Engineer: The target is the zinc chelation protein SecC from Alphaproteobacteria: MTQCPCRSGETFDACCGRFLSRAELPETAEQLMRSRYAAFVRRDIAYLKETLWPKFQKTLDTAGLAAWAEQKQWVGLEILKTGAGGPADKLGMVLFVARSLEGGEIREHREYSLFRKKNKRWYYVGAEKDVMLPG

The starting design is a 79-residue minibinder: MAEEVKKVLKKLEEGKFKSARSAYFPVMILIAKYANSGDEEIEKGIEDVLKAIDEDDPEGFIKMAIKAFKILEKYEEKQ

The predicted pose of the binder on its target:
């Protein structure tokens, strides 16, 4: 049984595999975030596009995203904090660190990501850059 | 947080964002941190801001964002 790449401690099929197969929808912003990480690991560009905020889907550079995903060897994910994003919420934030292996060294990508729920579906909106970096 | 709320509120009031739409994301980031406040006035303010964003009403967005951020500023003063 293959462990889920999102490091939840569950098997892939019991965790993010449910969402990547489209058998279920993420109920929380964290579940969506973990599933998008798993999609990056598995090069599932369609899932990444479908879970991007709808207004941004039409202008998404899917070839560029695929190339970026191919360049990364993701080796870890750690959720540091969540803000809102529960089943009843319409907004959620997830602070995480994703780790990649680059040239024999571990590199960390830290991101505080915003998610919105619309029509019972969670979507990725973007990451905080300038105004509200968490400590 | 109080300092970030004040900074964004000042930028909204002075029209110092590049455009109203360029403020959509910074405003959403901040209001998301208060989504579970339990304060009805804050929750309504958040709903009004998100509605203006979804309707792509930049003038209405500025009005609702300023109103919401004044509420947030008062909330932070009590903390």

How does it sit?

Analyst: Every structure and binding effect here is computed, not measured. The binder lays helix 2 across the target's strands, where F25, M28, I29, I31 and A32 cover a patch around target L91, M93 and L114. Binder K33 forms a salt bridge with target E128, and loop residue N36 rests on target A84. From helix 3, L50 meets target L91 and D54 pairs with target R116.

Engineer: What does F25T do in helix 2?

Analyst: Predicted binding stays about the same. Phenylalanine lies against target L114, V125, G126 and A127, whereas threonine only grazes L114. A new hydrogen bond from binder N36 to target D89 may offset the loss. F25 stays.

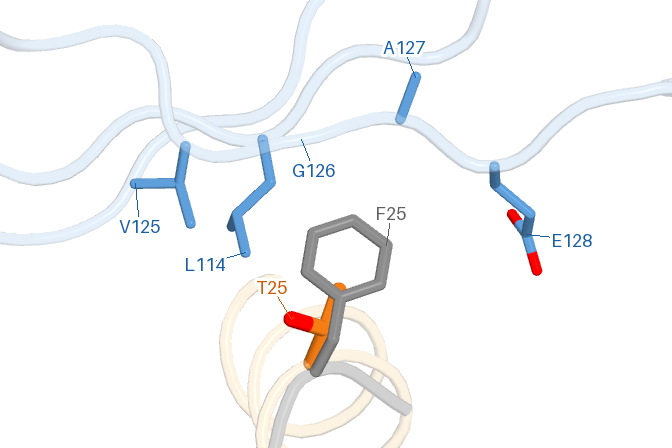
F25T beside target L114 and V125 to E128, with the old side chain gray, the new one orange and target residues blue. The close-ups each come from a single predicted structure, whose polar contacts are dashed; the text goes by what most predictions agree on, which may be fewer bonds.

Engineer: And K33Q, farther along that helix?

Analyst: It is predicted to strengthen binding. Lysine's contacts with target Y112 and E128 give way to glutamine's hydrogen bond with target K81 and packing against M93. Removing a positive charge near K81 may help. Nearby contacts also rearrange, with binder I29 reaching target Y112. This becomes the best design so far.

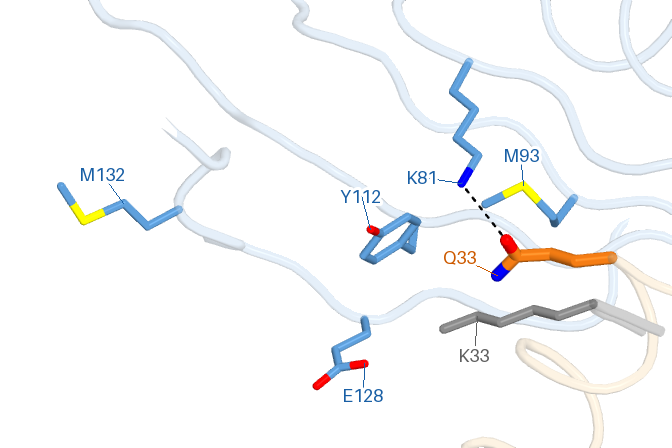
K33Q among target K81, M93, Y112 and E128.

Engineer: What about F25L with L50M and D54T in helix 3?

Analyst: Together they are predicted to weaken binding. The pose shifts, and L25 keeps only target E128. M50 adds target L91, while T54 trades the salt bridge to target R116 for a hydrogen bond and packing. Helix 2 loses contacts with target L91 and L114, which may explain the decline, though no single mutation can be blamed.

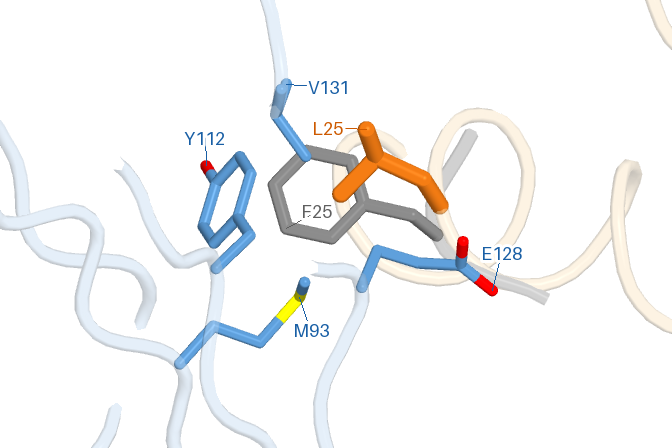
F25L near target M93, Y112 and E128, with the old binder laid onto the new pose.

Engineer: How do F25A, N36Y and I46W fare together?

Analyst: This variant is also expected to weaken binding. Alanine leaves the ring's patch uncovered, only brushing target E128. In the loop, Y36 adds target D89, but W46 in helix 3 finds no lasting partner. The pose moves, and the individual effects cannot be separated.

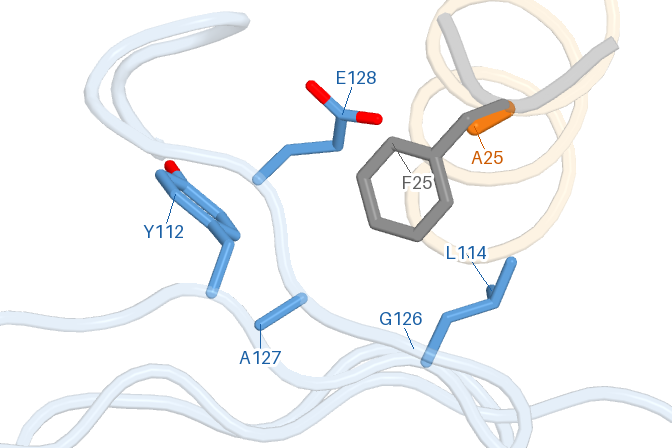
F25A beside target L114, G126, A127 and E128.

Engineer: What happens with A32L in helix 2?

Analyst: It is predicted to weaken binding sharply. Alanine fits against target L91, G92 and M93, and with leucine the binder cannot be placed reliably. The helix probably lies too close to the strand for so long a side chain.

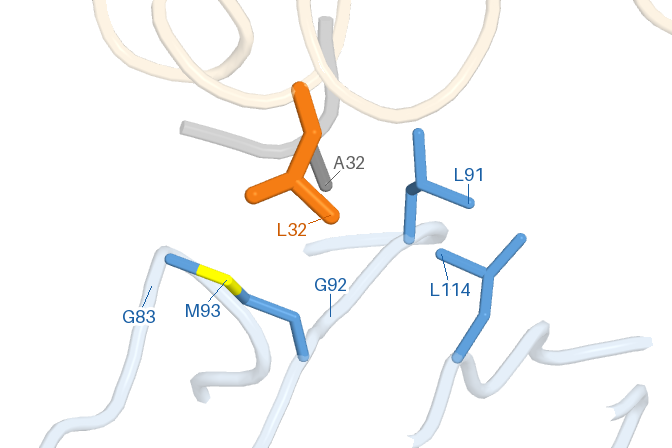
A32L facing target L91, G92 and M93.

Engineer: And Q33E?

Analyst: Binding is expected to change little. Glutamate makes a salt bridge with target K81 and a hydrogen bond with Y112, but gives up glutamine's packing on M93. The trade appears even, so Q33 stays.

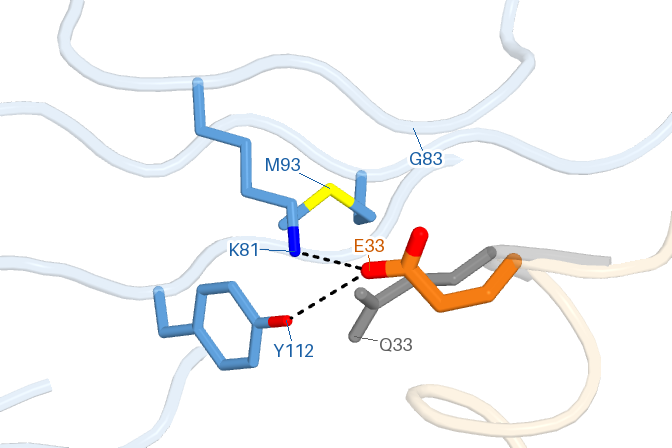
Q33E with target K81, M93 and Y112.

Engineer: How does Q33D compare?

Analyst: Aspartate is predicted to weaken binding relative to glutamine. It pairs with target K81, but binder positions 32 and 33 both lose target M93, and N36 leaves target A84. Since glutamate is tolerated, shorter reach is a likelier cause than charge.

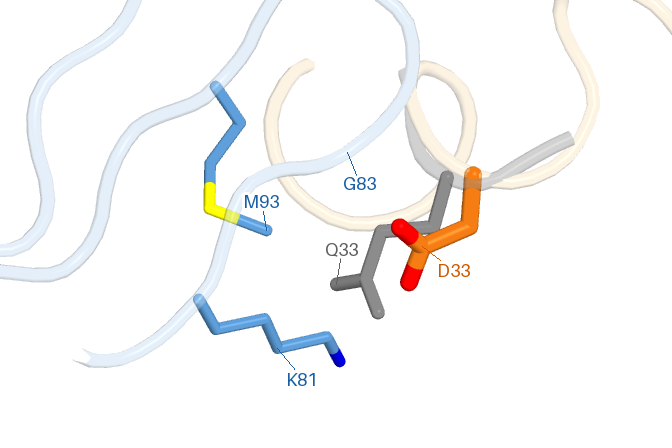
Q33D near target K81, G83 and M93.

Engineer: What about N36R in the loop?

Analyst: The prediction is weaker binding. Arginine leaves target A84 for a salt bridge with D89, and the binder also picks up target P134. However, binder I29 loses target L114, and Q33 loses its hydrogen bond to target K81. A new charge pair may not repay that disturbance along helix 2.

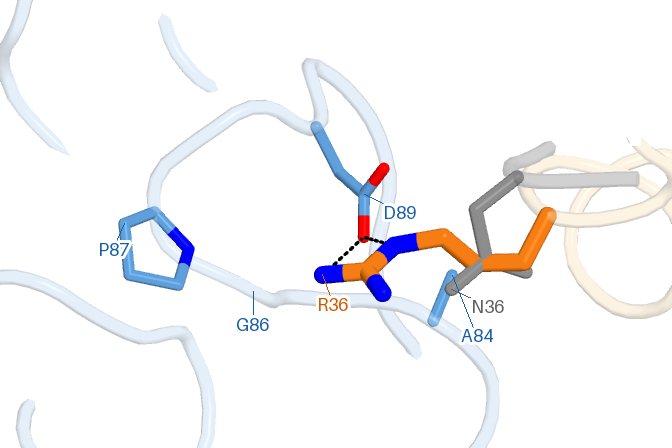
N36R beside target A84, G86, P87 and D89.

Engineer: Does I46V in helix 3 matter?

Analyst: It leaves predicted binding essentially unchanged. Both side chains only skim target L91, so trimming a carbon presumably costs little. I46 is retained.

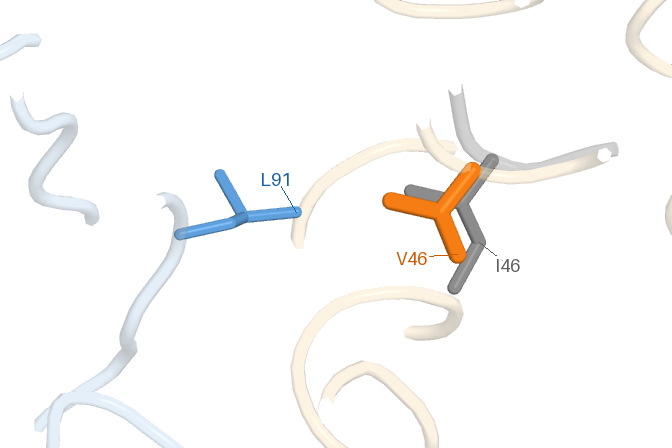
I46V next to target L91.

Engineer: And A32V?

Analyst: Computed binding holds about level. Valine keeps alanine's contacts with target L91, G92 and M93, suggesting room for a compact branch. Binder Q33 loses its bond to target K81, while N36 moves from target A84 to a hydrogen bond with D89. Alanine stays.

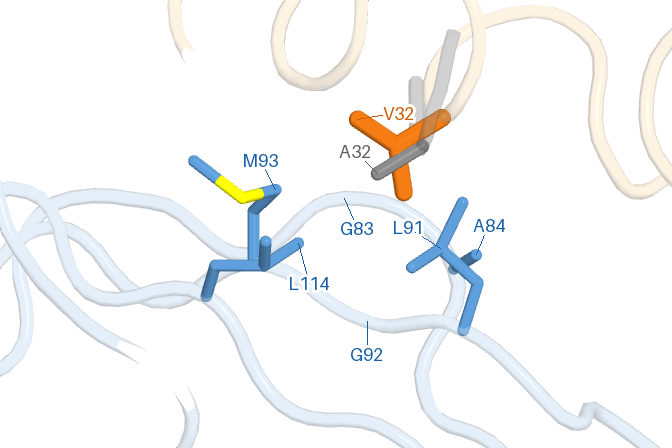
A32V against target L91, G92 and M93.

Engineer: What does D54I do?

Analyst: It is predicted to weaken binding greatly. The salt bridge with target R116 disappears, and the binder adopts a different pose with isoleucine on target L114 and G126. The charge pair may help set the position of helix 3.

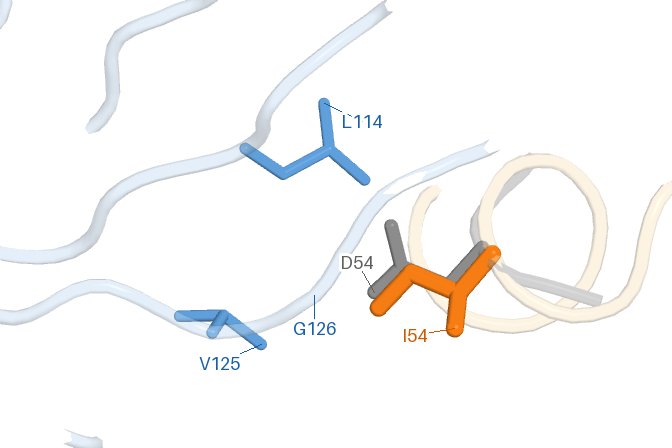
D54I near target L114, V125 and G126, with the old binder laid onto the new pose.

Engineer: And L50D, a turn away?

Analyst: Predicted binding weakens severely. In the best design so far, leucine rests against target R116, while the aspartate variant has no dependable placement. Despite the nearby positive charge, this position seems to need nonpolar bulk, perhaps to cover the arginine's carbon chain.

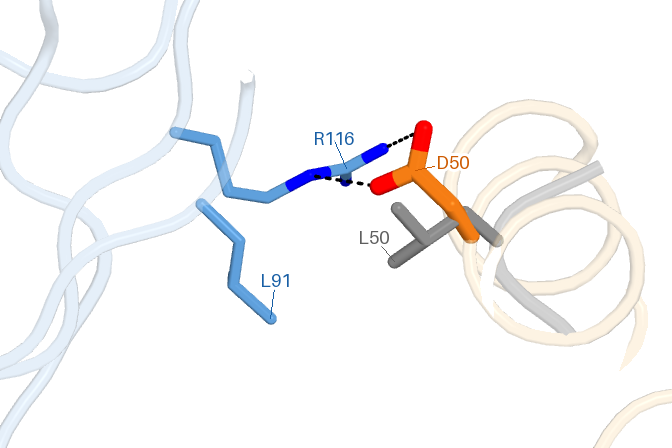
L50D beside target L91 and R116.

Engineer: How about I29W in helix 2?

Analyst: That mutation is expected to weaken binding. Isoleucine touches target M93, Y112 and L114. Tryptophan keeps M93 but turns toward K81, T82 and G83, and binder A32, Q33 and N36 lose contacts. The large ring probably crowds its neighbours.

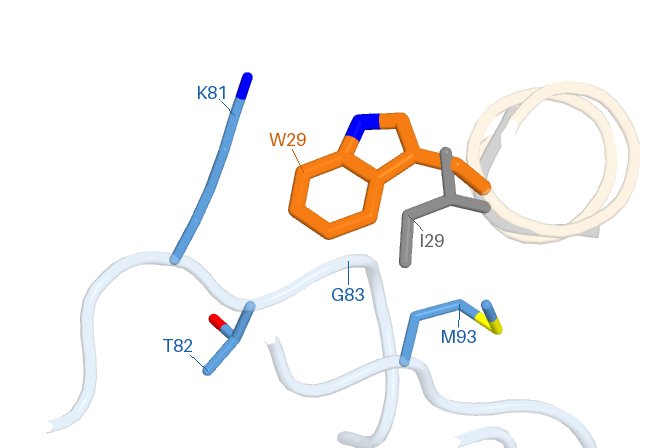
I29W with target K81, T82, G83 and M93, the old binder laid onto the new pose.

Engineer: What comes of A35G in the loop?

Analyst: Binding is predicted to weaken. Alanine lightly touches target A84, D89 and L91, whereas glycine holds no stable contact. Binder I29 also loses target Y112, and Q33 its bond to target K81, despite a new backbone hydrogen bond between binder A32 and target A84. Glycine may loosen the loop.

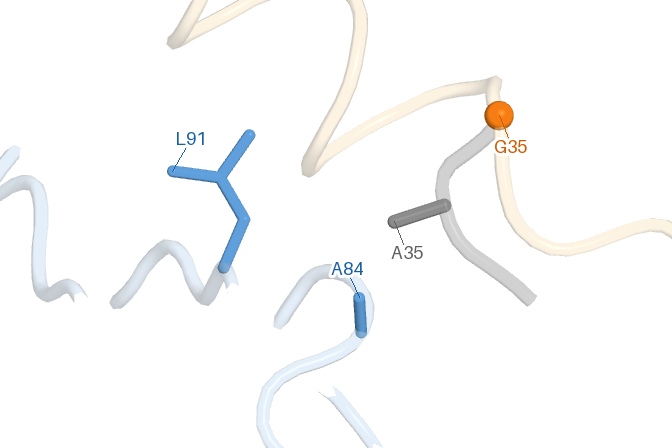
A35G near target A84 and L91.

Engineer: What about E4A in helix 1, with I29L and I31L?

Analyst: The combination is predicted to strengthen binding. Binder A4 and L30 now meet target P134. Meanwhile L29 keeps target M93 and Y112 but loses L114, L31 eases off target L91, and Q33's bond to target K81 goes. The P134 packing may contribute, but no mutation can be credited alone. All three carry into the best design so far.

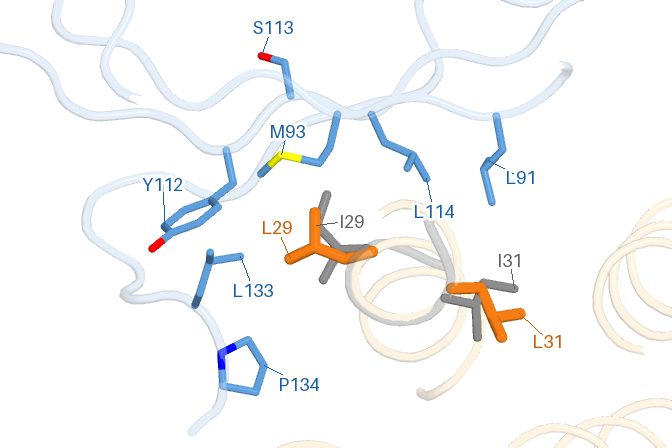
I29L and I31L amid target L91, M93, Y112, L114 and P134.

Engineer: From there, what do F25L, L29H and A32S do?

Analyst: They are predicted to weaken binding drastically. No trustworthy pose remains to replace helix 2's packing across target L91, M93, Y112 and L114. Burying polar histidine and serine on that largely nonpolar surface could be costly, though this variant does not isolate the cause.

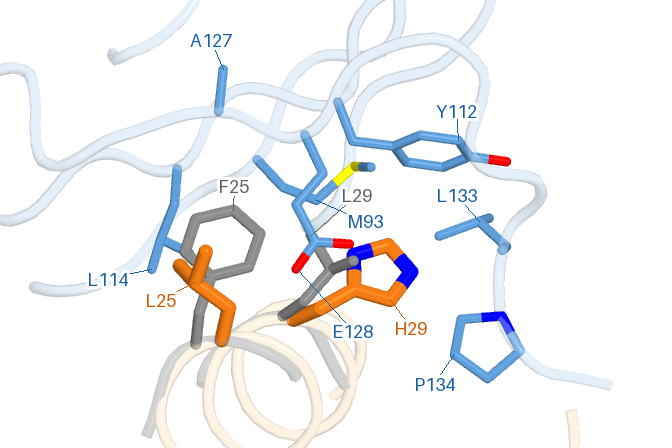
F25L and L29H near target M93, Y112 and L114, with the variant laid onto the earlier design's pose.

Engineer: And A20G, early in helix 2?

Analyst: It weakens predicted binding. Neither residue has a persistent target contact, so the interface does not explain it. Glycine may make the helix less stable.

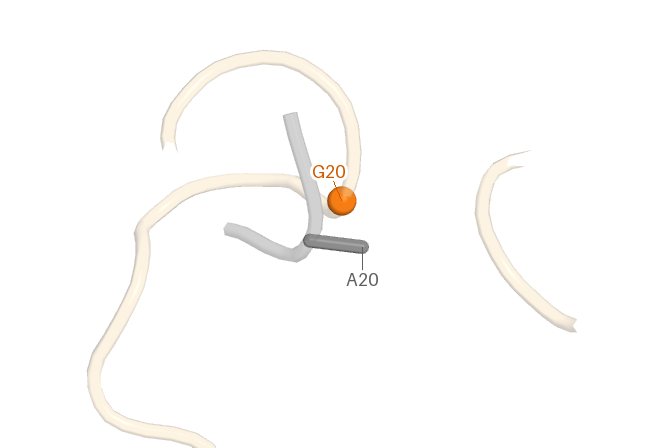
A20G, with no target residue close enough to draw.

Engineer: What does F25L do alone?

Analyst: It is predicted to strengthen binding greatly. Leucine keeps target L114, G126 and A127 and releases E128. Binder L29 leaves target M93 and gains S113, L114 and E128, while the contacts with target P134 vanish. Leucine may preserve packing that threonine and alanine lose, while letting L29 settle closer. The earlier variants containing F25L had other mutations and different residues at 29, which may have masked or prevented this benefit. The mutation is kept.

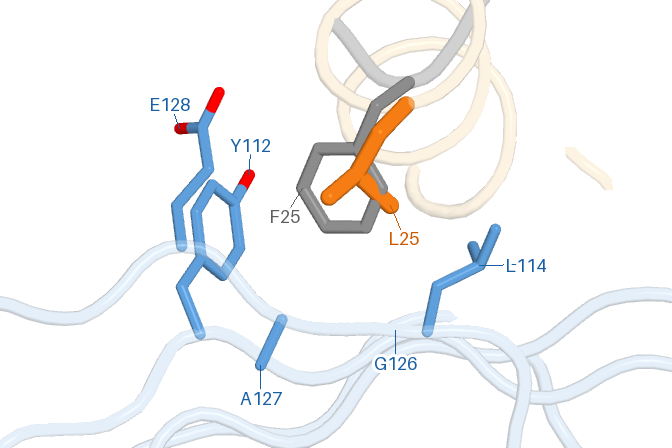
F25L with target Y112, L114, G126, A127 and E128.

Engineer: Which design is best overall?

Analyst: The one carrying E4A, F25L, I29L, I31L and K33Q: MAEAVKKVLKKLEEGKFKSARSAYLPVMLLLAQYANSGDEEIEKGIEDVLKAIDEDDPEGFIKMAIKAFKILEKYEEKQ

It is predicted to bind far more strongly than the start, with a confidently modelled interface in which binder Q33 hydrogen-bonds to target K81 and Y112.

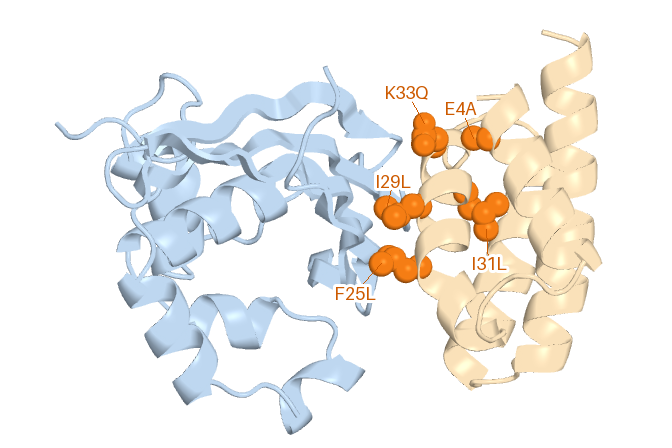
The whole final complex, with the target pale blue, the binder pale orange and side chains that differ from the start as orange spheres.

Engineer: So what does this target want from a binder?

Analyst: The predictions favor a helix with medium-sized nonpolar side chains, here L25, M28 and L29, gathered around target L114. Binder position 32 should be small, alanine or valine, to fit against target L91, G92 and M93. Position 33 suits glutamine or glutamate reaching toward target K81 and Y112. In the loop, A35 and N36 rest on target L91 and A84, and helix 3 holds target R116 with nonpolar L50 and acidic D54.

They disfavor tryptophan at binder position 29, leucine at 32, aspartate at 33 or 50, arginine at 36, isoleucine at 54, and glycine at 20 or 35. Polar residues at 29 and 32 together also look risky. Overall, they favor a close fit along the strands over extra bulk or an added salt bridge.